# Minibinder substitutions against a redoxin domain-containing protein

The target is a redoxin domain-containing protein from Anoplura.

Target sequence: MFASPEASKASDVSSDDLEGGILYNYEGEYTPDEDVFNDTKRSKSISVGDYLPYGPRMYYETGDNVVRMKDIGEKHRIIVVGVIGSFTPDCWNRHLYLVLDKIRYFEEREVDYICCISTNDPFTQKAWGAHLGCEDTVLMWSDPTKRFTKAIGMDIVVPWLDNNVRSKRFVLMADDMQITKLIVAPQDDMHYTWECEHLMEYEEVEEEEIENQWI

Starting binder: MALSEEEAEELREAINKVLRQLRERGIEITLEVFEDVAMDLLAVYNLSPEEHEEVLREFTERWQASQQ

Modelled complex:
């Protein structure tokens, strides 16, 4: 059963927050721009066995609702889906949908959260989740500063978006912040398709057999 | 400590750079702001949850001590 985040409190405040981007009165803080945090990046892309970064700020629904990967990843099994952008057809049809098509499979294998991250603003990412009808199932998070995306080495320059920096298409699974599965779409194949079952094949079968027996 | 001496110095320098930029923009450096910055900059290191909390605690305590 996928837990709904307690974001309803923050979403009720969002209308006034749209007028100037980020307002000081929610956190009393000036929002970072890319220049403030641009100096850091992992030396290599994240791989299986590595830990997800704890602390880069991301946003849920509005620019005032700050979230971090640790909020859902500590002591949990999660799926994280990275997309080139909100509303891009291949990121739904060949990527996020594949996870949702198998949602009962993942529920039965104790996945606690499914999170979809784009580098769009949080308003666009939320609108995409509403458009897809998946807001009750998928945490639609935004990484507009690209800090999380760069920290895991999934940033990519997209020439057809005027060299805008976006996220590669990827899907990963993590247990307690540690990556157990990772699939990254090839950059020269916008139609790349993968199979969700490969995220969980062996461990889930063994757990089911053990749990069905009395001692 | 989970970080090498070189990594710890890199982190300290990076934190100070961001804090300086925030001060130049008129932002008061509270404990919450410091922890936000430190947590974001720790993202480049491959740290377990326990190691992350250890490093964050150590840097926060050092910073708090320097504020007296």
């Amino acid at each position: 059963m996928f837990a709904s985040p307690e974001a309803s409190k923050a979403s009720d405040v969002s209308s006034d927050d749209l007028e100037g981007g980020i307002l000081y009165n929610y956190e009393g803080e000036y929002t970072p721009d890319e220049d403030v945090f641009n100096d850091t990046k992992r030396s290599k892309s994240i791989s299986v066995g590595d830990y997800l970064p704890y602390g880069p700020r991301m946003y849920y629904e509005t620019g005032d609702n700050v979230v971090r990967m640790k909020d859902i990843g500590e002591k949990h099994r999660i799926i994280v889906v990275g997309v080139i952008g909100s509303f891009t057809p291949d990121c739904w049809n060949r990527h996020l949908y594949l996870v949702l098509d198998k949602i009962r499979y993942f529920e039965e294998r104790e996945v606690d959260y499914i999170c979809c991250i784009s580098t769009n603003d949080p308003f666009t990412q939320k609108a995409w989740g509403a458009h897809l009808g998946c807001e009750d199932t998928v945490l639609m998070w935004s990484d507009p500063t690209k800090r999380f995306t760069k920290a895991i080495g999934m940033d990519i320059v997209v020439p057809w978006l005027d060299n805008n920096v976006r996220s590669k298409r990827f899907v990963l699974m993590a247990d307690d912040m540690q990556i157990t599965k990772l699939i990254v779409a090839p950059q020269d194949d916008m139609h790349y398709t993968w199979e969700c079952e490969h995220l969980m094949e062996y461990e889930e079968v063994e757990e089911e057999e053990i749990e069905n027996q009395w001692i | 400590m989970a970080l090498s001496e070189e990594e710890a110095e890199e982190l300290r320098e990076a934190i100070n750079k961001v804090l300086r930029q925030l001060r130049e923009r008129g932002i008061e450096i509270t404990l919450e702001v410091f922890e936000d910055v430190a947590m974001d900059l720790l993202a480049v290191y491959n740290l377990s949850p326990e190691e992350h909390e250890e490093v964050l605690r150590e840097f926060t305590e050092r910073w708090q001590a320097s504020q007296q």

All structures and binding outcomes here are computed predictions, not measurements.

## L41A and E53Y

Making L41A and E53Y in the binder favors predicted binding to the target. In helix 3, E53 only grazes target Y54, whereas Y53 rests against it and also packs against and hydrogen-bonds to target E74. Replacing an acid near another acid with a ring that can donate a hydrogen bond plausibly helps. In helix 2, A41 gives up the leucine's contact with target T40. The two effects can't be separated, and both substitutions enter the parent sequence.

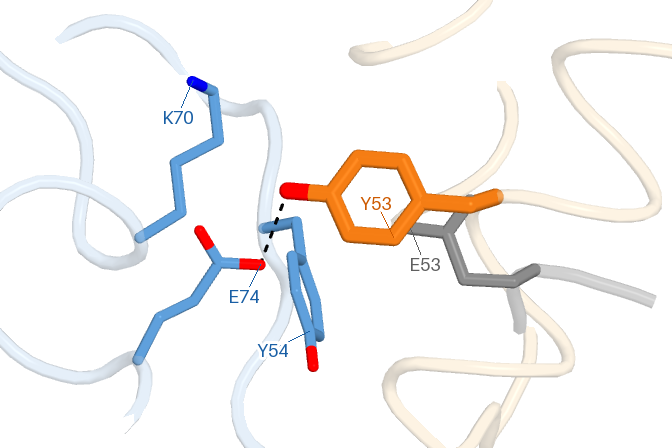
E53Y beside target Y54, K70 and E74, with the old side chain gray, the new one orange and target residues blue. Dashes in these pictures mark polar contacts in a single prediction; some don't hold up in repeat predictions, and the text doesn't count them.

## R25D and S48E

If I had to sum up the prediction for R25D with S48E, it'd be much worse. In the parent sequence, R25 of helix 1 touches target I22, and the loop residue S48 lies against target Y51. The variant has no reliable docked structure. Adding two carboxylates against an acid-rich target may be the trouble, but that is a guess. Neither is kept.

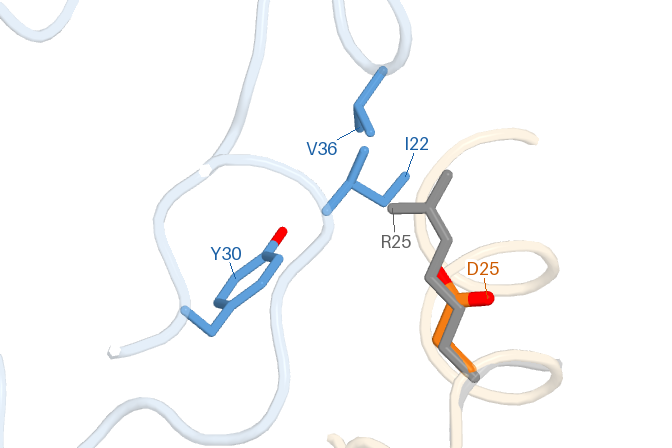
R25D laid onto the earlier design's pose, with target I22, Y30 and V36.

## D40E, A41K and A43N

Next is the D40E, A41K, A43N variant, whose predicted binding is far weaker than the parent's. All three positions are in helix 2. Binder D40 normally packs on target F37 and forms a salt bridge with R147, while binder A43 sits against target P56 and hydrogen-bonds through its backbone to R42. Binder A41 has no lasting contact. The variant can't be placed with confidence, so I can't single out a culprit. The parent sequence stands.

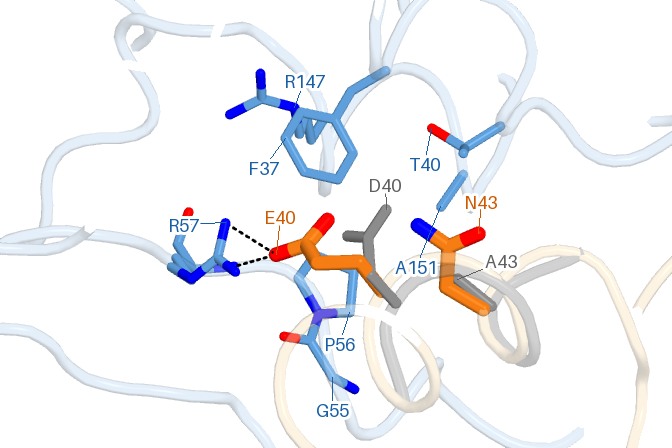
D40E and A43N with target F37, P56, R57 and R147.

## R25L, A43S and N46F

Honestly, the R25L, A43S, N46F mutant looks like a big step backward in the prediction. The binder's loop residue N46 hydrogen-bonds to target D50 and the backbone of Y51. A phenylalanine side chain can do neither, and F46 instead lies against target K44, S45, I46, D50 and I152 as the binder shifts.

Binder S43 still touches target P56 but loses the backbone bond to R42, and binder L25 finds no steady partner. The new greasy contacts apparently don't make up for the lost polar ones, and the variant is dropped.

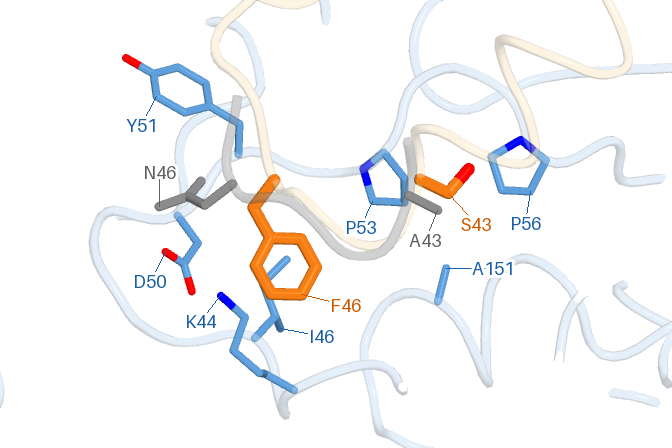
N46F and A43S with target K44, I46, D50, Y51 and P56.

## A41K and A43N

Putting A41K and A43N into helix 2 disfavors predicted binding. Locally, both look reasonable. Binder K41 forms a salt bridge with target D39 and hydrogen-bonds to the backbone of V36, while binder N43 keeps the alanine's contacts and adds target P53.

However, binder D40 loses both its salt bridge and its backbone bond to target R147, and binder V18 comes off target F37. Perhaps the larger residue at 43 disturbs how the helix sits. The parent sequence is unchanged.

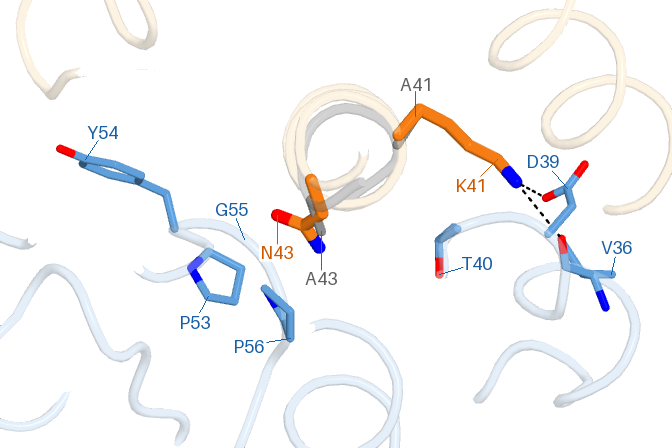
A43N and A41K with target V36, D39, T40, P53 and P56.

## D40E, A41K and H52F

In brief, I'd call D40E, A41K and H52F much better for predicted binding. With its extra methylene, binder E40 keeps target F37 and the R147 salt bridge while also reaching P56 and the backbone of R57. Binder K41 packs on target F37, bonds to the V36 backbone and pairs with D39, which binder K17 releases. Binder F52 lies against target Y54 as the histidine did, and the binder's L47 backbone gains a bond to Y54.

All three go into the parent sequence. D40E and A41K fared badly alongside A43N, which casts suspicion on the asparagine, although H52F also differs here.

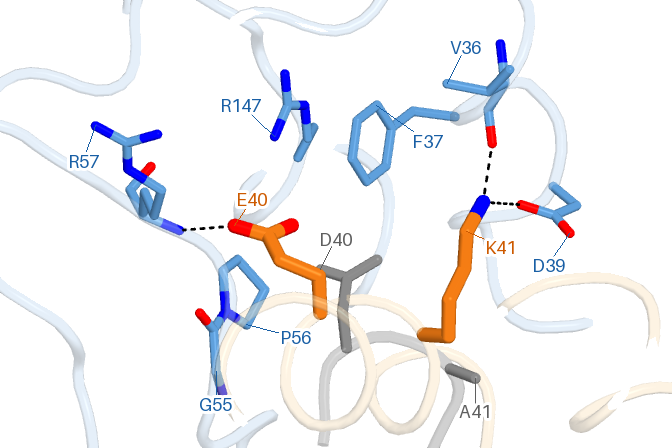
D40E and A41K with target V36, F37, D39, P56, R57 and R147.

## N46V and S48N

For the N46V, S48N variant, computed binding is far weaker than that of the parent sequence. Both positions lie in the binder loop that meets target D50 and Y51, and no trustworthy complex emerges. Valine, like phenylalanine earlier, lacks the amide that N46 uses for hydrogen bonding. That is a likely cost, though S48N may contribute. Both are discarded.

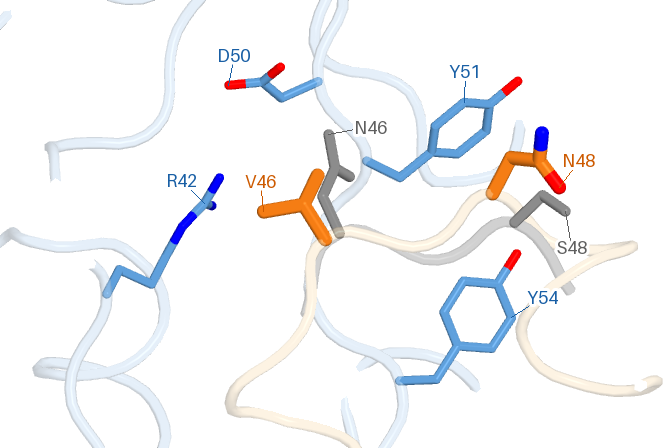
N46V and S48N with target R42, D50, Y51 and Y54.

## L22I and V44L

Frankly, the L22I, V44L mutant is predicted to be a large step backward. Binder I22 in helix 1 still touches target Y30, and binder L44 in helix 2 still touches target T40. The binder's L47 backbone loses its bond to target Y54, but the contacts don't really explain so large a drop. The parent sequence stays.

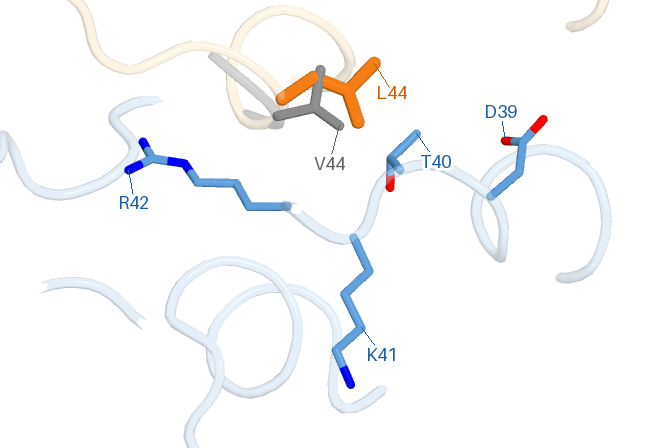
V44L with target D39, T40, K41 and R42.

## Y45H and L47K

Y45H and L47K, in the loop after helix 2, strongly disfavor predicted binding. In the parent sequence, these positions hydrogen-bond through their backbones to target R42 and Y54, respectively. The variant gives no dependable binding mode. Their side chains may help hold the loop in shape, which would matter even for backbone contacts. Neither substitution is retained.

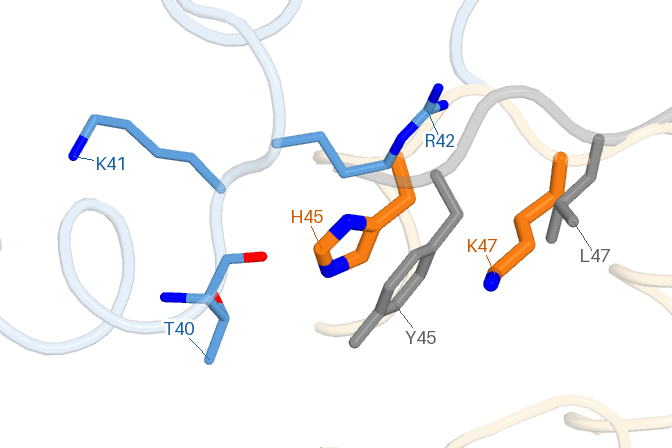
L47K and Y45H with target T40, K41 and R42.

## L22I, R25D and S48I

My short verdict on L22I, R25D and S48I is much worse, as modelled. The binder's original L22, R25 and S48 rest on target Y30, P32 and Y51, respectively, and the variant has no convincing docked arrangement. R25D would put an acid near target D33, but L22I and changes at 48 have also appeared in poor variants. The cause stays open, and the parent sequence is kept.

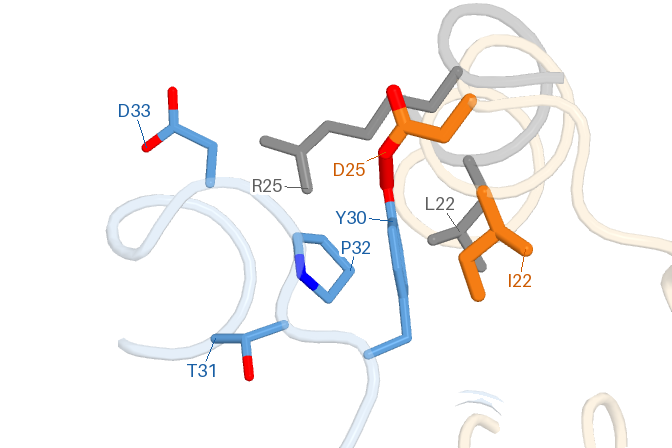
R25D and L22I with target Y30, T31, P32 and D33.

## M39Y, A43Y and L47V

The variant with M39Y, A43Y and L47V has far weaker expected binding than the parent sequence. Binder M39 lies along target R68 and K70, binder A43 sits against target P56, and binder L47 bonds through its backbone to target Y54. Two bulky rings on this face of helix 2 could crowd the interface, though without a credible complex I can't check that. None carries forward.

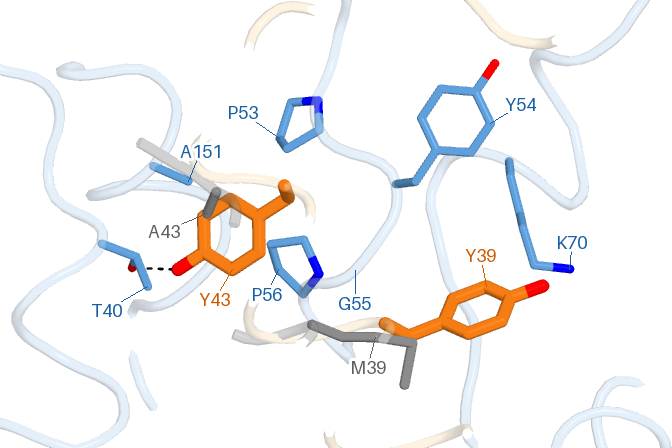
A43Y and M39Y with target P53, Y54, G55, P56 and K70.

## N16D, F52Y and Y53E

Honestly, the N16D, F52Y, Y53E mutant looks like a major setback for predicted binding. Binder position 16 makes no steady contact either way, and Y52 packs on target Y54 just as F52 does. Binder E53, however, trades the tyrosine's packing and hydrogen bond with target E74 for a close approach of two negative charges. Binder K17 and M39 also lose target V36 and K70, respectively. Repulsion is my leading explanation, and the variant is set aside.

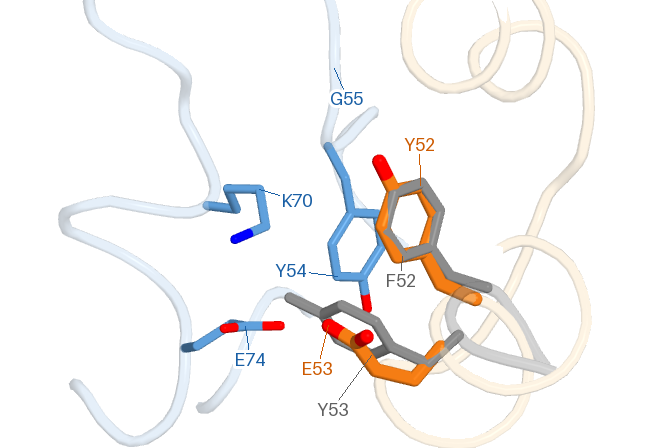
Y53E and F52Y with target Y54, K70 and E74.

## A14S and R25H

Introducing A14S and R25H in helix 1 favors predicted binding. Binder A14 merely brushes target D39, whereas the serine hydroxyl can hydrogen-bond to it. Position 25 moves from target P32 to Y30, a reasonable partner for a histidine ring.

Binder K17 also regains its salt bridge with target D39, and binder Q21 now packs against and bonds to target Y30. Helix 1 seems better seated overall, though neither substitution can claim that alone. Both join the parent sequence.

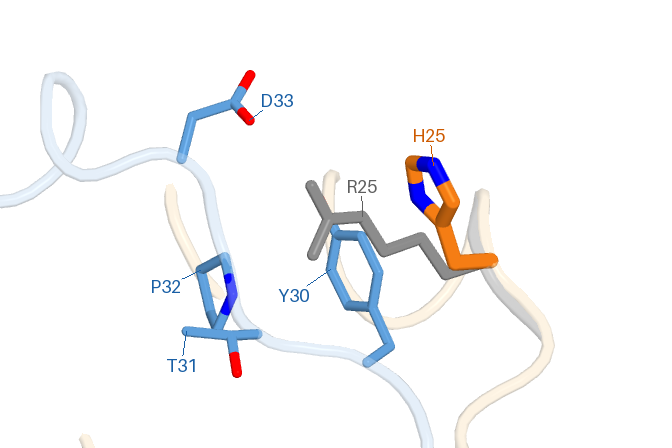
R25H with target Y30, T31, P32 and D33.

## L22I and Y45I

In a word, the prediction for L22I with Y45I is worse. Binder I22 keeps target P32 but exchanges Y30 for L23. Binder I45 loses the backbone hydrogen bond to target R42 and hardly reaches that residue. Isoleucine branches close to the backbone and may suit neither the helix nor the loop as well. The parent sequence keeps L22 and Y45.

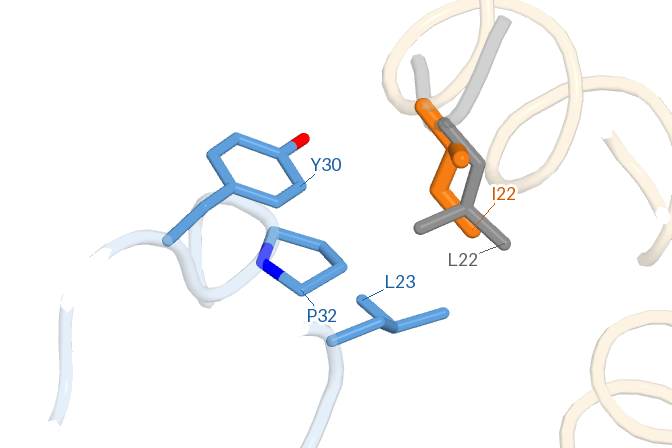
L22I with target L23, Y30 and P32.

## V44G and L47P

With V44G and L47P, modelled binding is far weaker than that of the parent sequence. Binder G44 swaps packing on target T40 for backbone-to-backbone bonds with target K41 and R42. Binder P47 loses the bond to target Y54, perhaps because proline restricts the loop's shape.

The binder shifts and gains salt bridges, from its E7 to target R42 and its D36 to target R57. Meanwhile, binder S14 and K17 both let go of target D39. The trade appears to be a poor one, and it isn't kept.

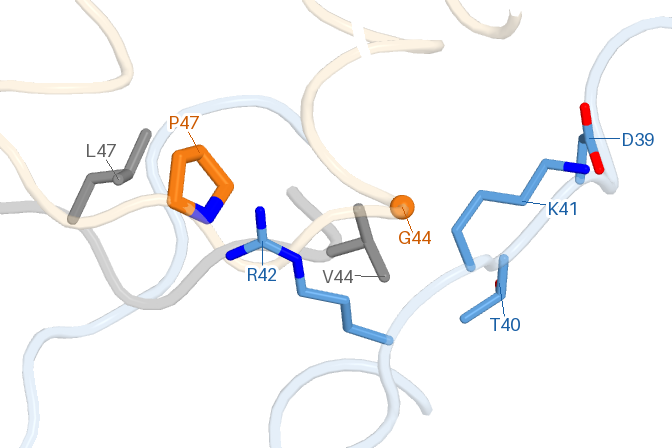
V44G and L47P with target D39, T40, K41 and R42.

## S14A, E40D and K41L

To be frank, the S14A, E40D, K41L mutant looks like a long step backward in predicted binding. Binder A14 and L41 can't make the polar contacts with target D39, and L41 also loses the bond to the target's V36 backbone, keeping only F37. The shorter binder D40 still pairs with target R147 but no longer reaches F37, P56 or the R57 backbone. These losses probably add up, and the parent sequence is retained.

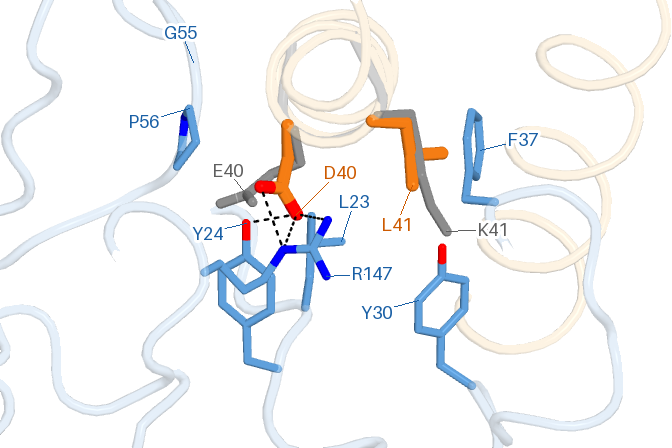
E40D and K41L, with the old binder laid onto the new pose, beside target F37, G55, P56 and R147.

## S14A and Q21K

S14A and Q21K in helix 1 disfavor predicted binding. Binder A14 again loses the hydrogen bond to target D39. Binder Q21 packs on target Y30, P32 and D33, and hydrogen-bonds to Y30 and to both the side chain and backbone of D33. K21 replaces all that with a D33 salt bridge and contact with target V36. The new charge pair apparently doesn't cover the combined losses, so neither substitution is adopted.

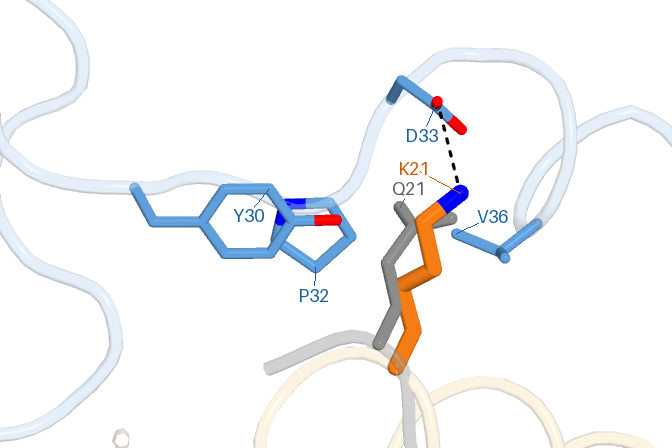
Q21K with target Y30, P32, D33 and V36.

## What this target wants from a binder

The best design carries A14S, R25H, D40E, L41K, H52F and E53Y relative to the start. Its predicted binding is far better, and its interface is modelled with confidence.

Final sequence: MALSEEEAEELRESINKVLRQLREHGIEITLEVFEDVAMEKLAVYNLSPEEFYEVLREFTERWQASQQ

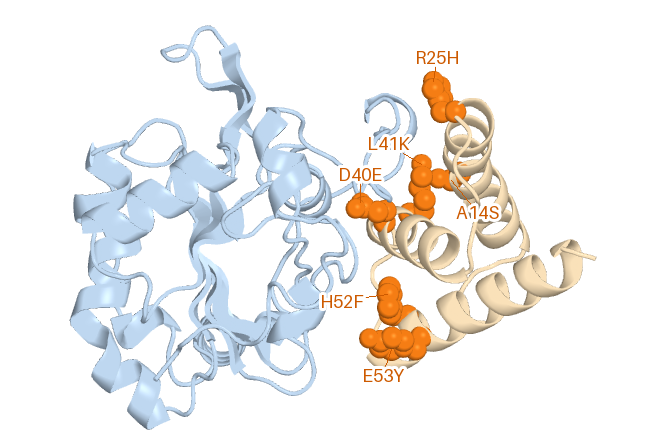
The final complex, with the target pale blue, the binder pale orange and side chains that differ from the start as orange spheres.

On helix 1, the predictions favor a hydrogen-bond donor (S14) and a positive charge (K17) facing target D39, plus an amide (Q21) bridging target Y30 and D33. Binder V18, L22 and H25 supply packing across target Y30, P32, V36 and F37.

On helix 2, they favor acids at 36 and 40 for target R68 and R147, with the longer E40 also reaching the R57 backbone. Binder K41 adds another partner for target D39, M39 lies along target R68 and K70, and small A43 and V44 fit against target P56 and T40.

Beyond that, they favor leaving binder residues 45 to 48 intact, including the N46 amide for target D50 and Y51. On helix 3, binder P49 and F52 cover target Y54, while Y53 offers a ring and a hydroxyl to target E74.

Avoid acids at binder positions 25 and 53, larger residues at 43, isoleucine at 22, hydrophobic replacements for N46, and glycine at 44 combined with proline at 47. Every variant changed several residues, so these are patterns in the predictions rather than isolated effects.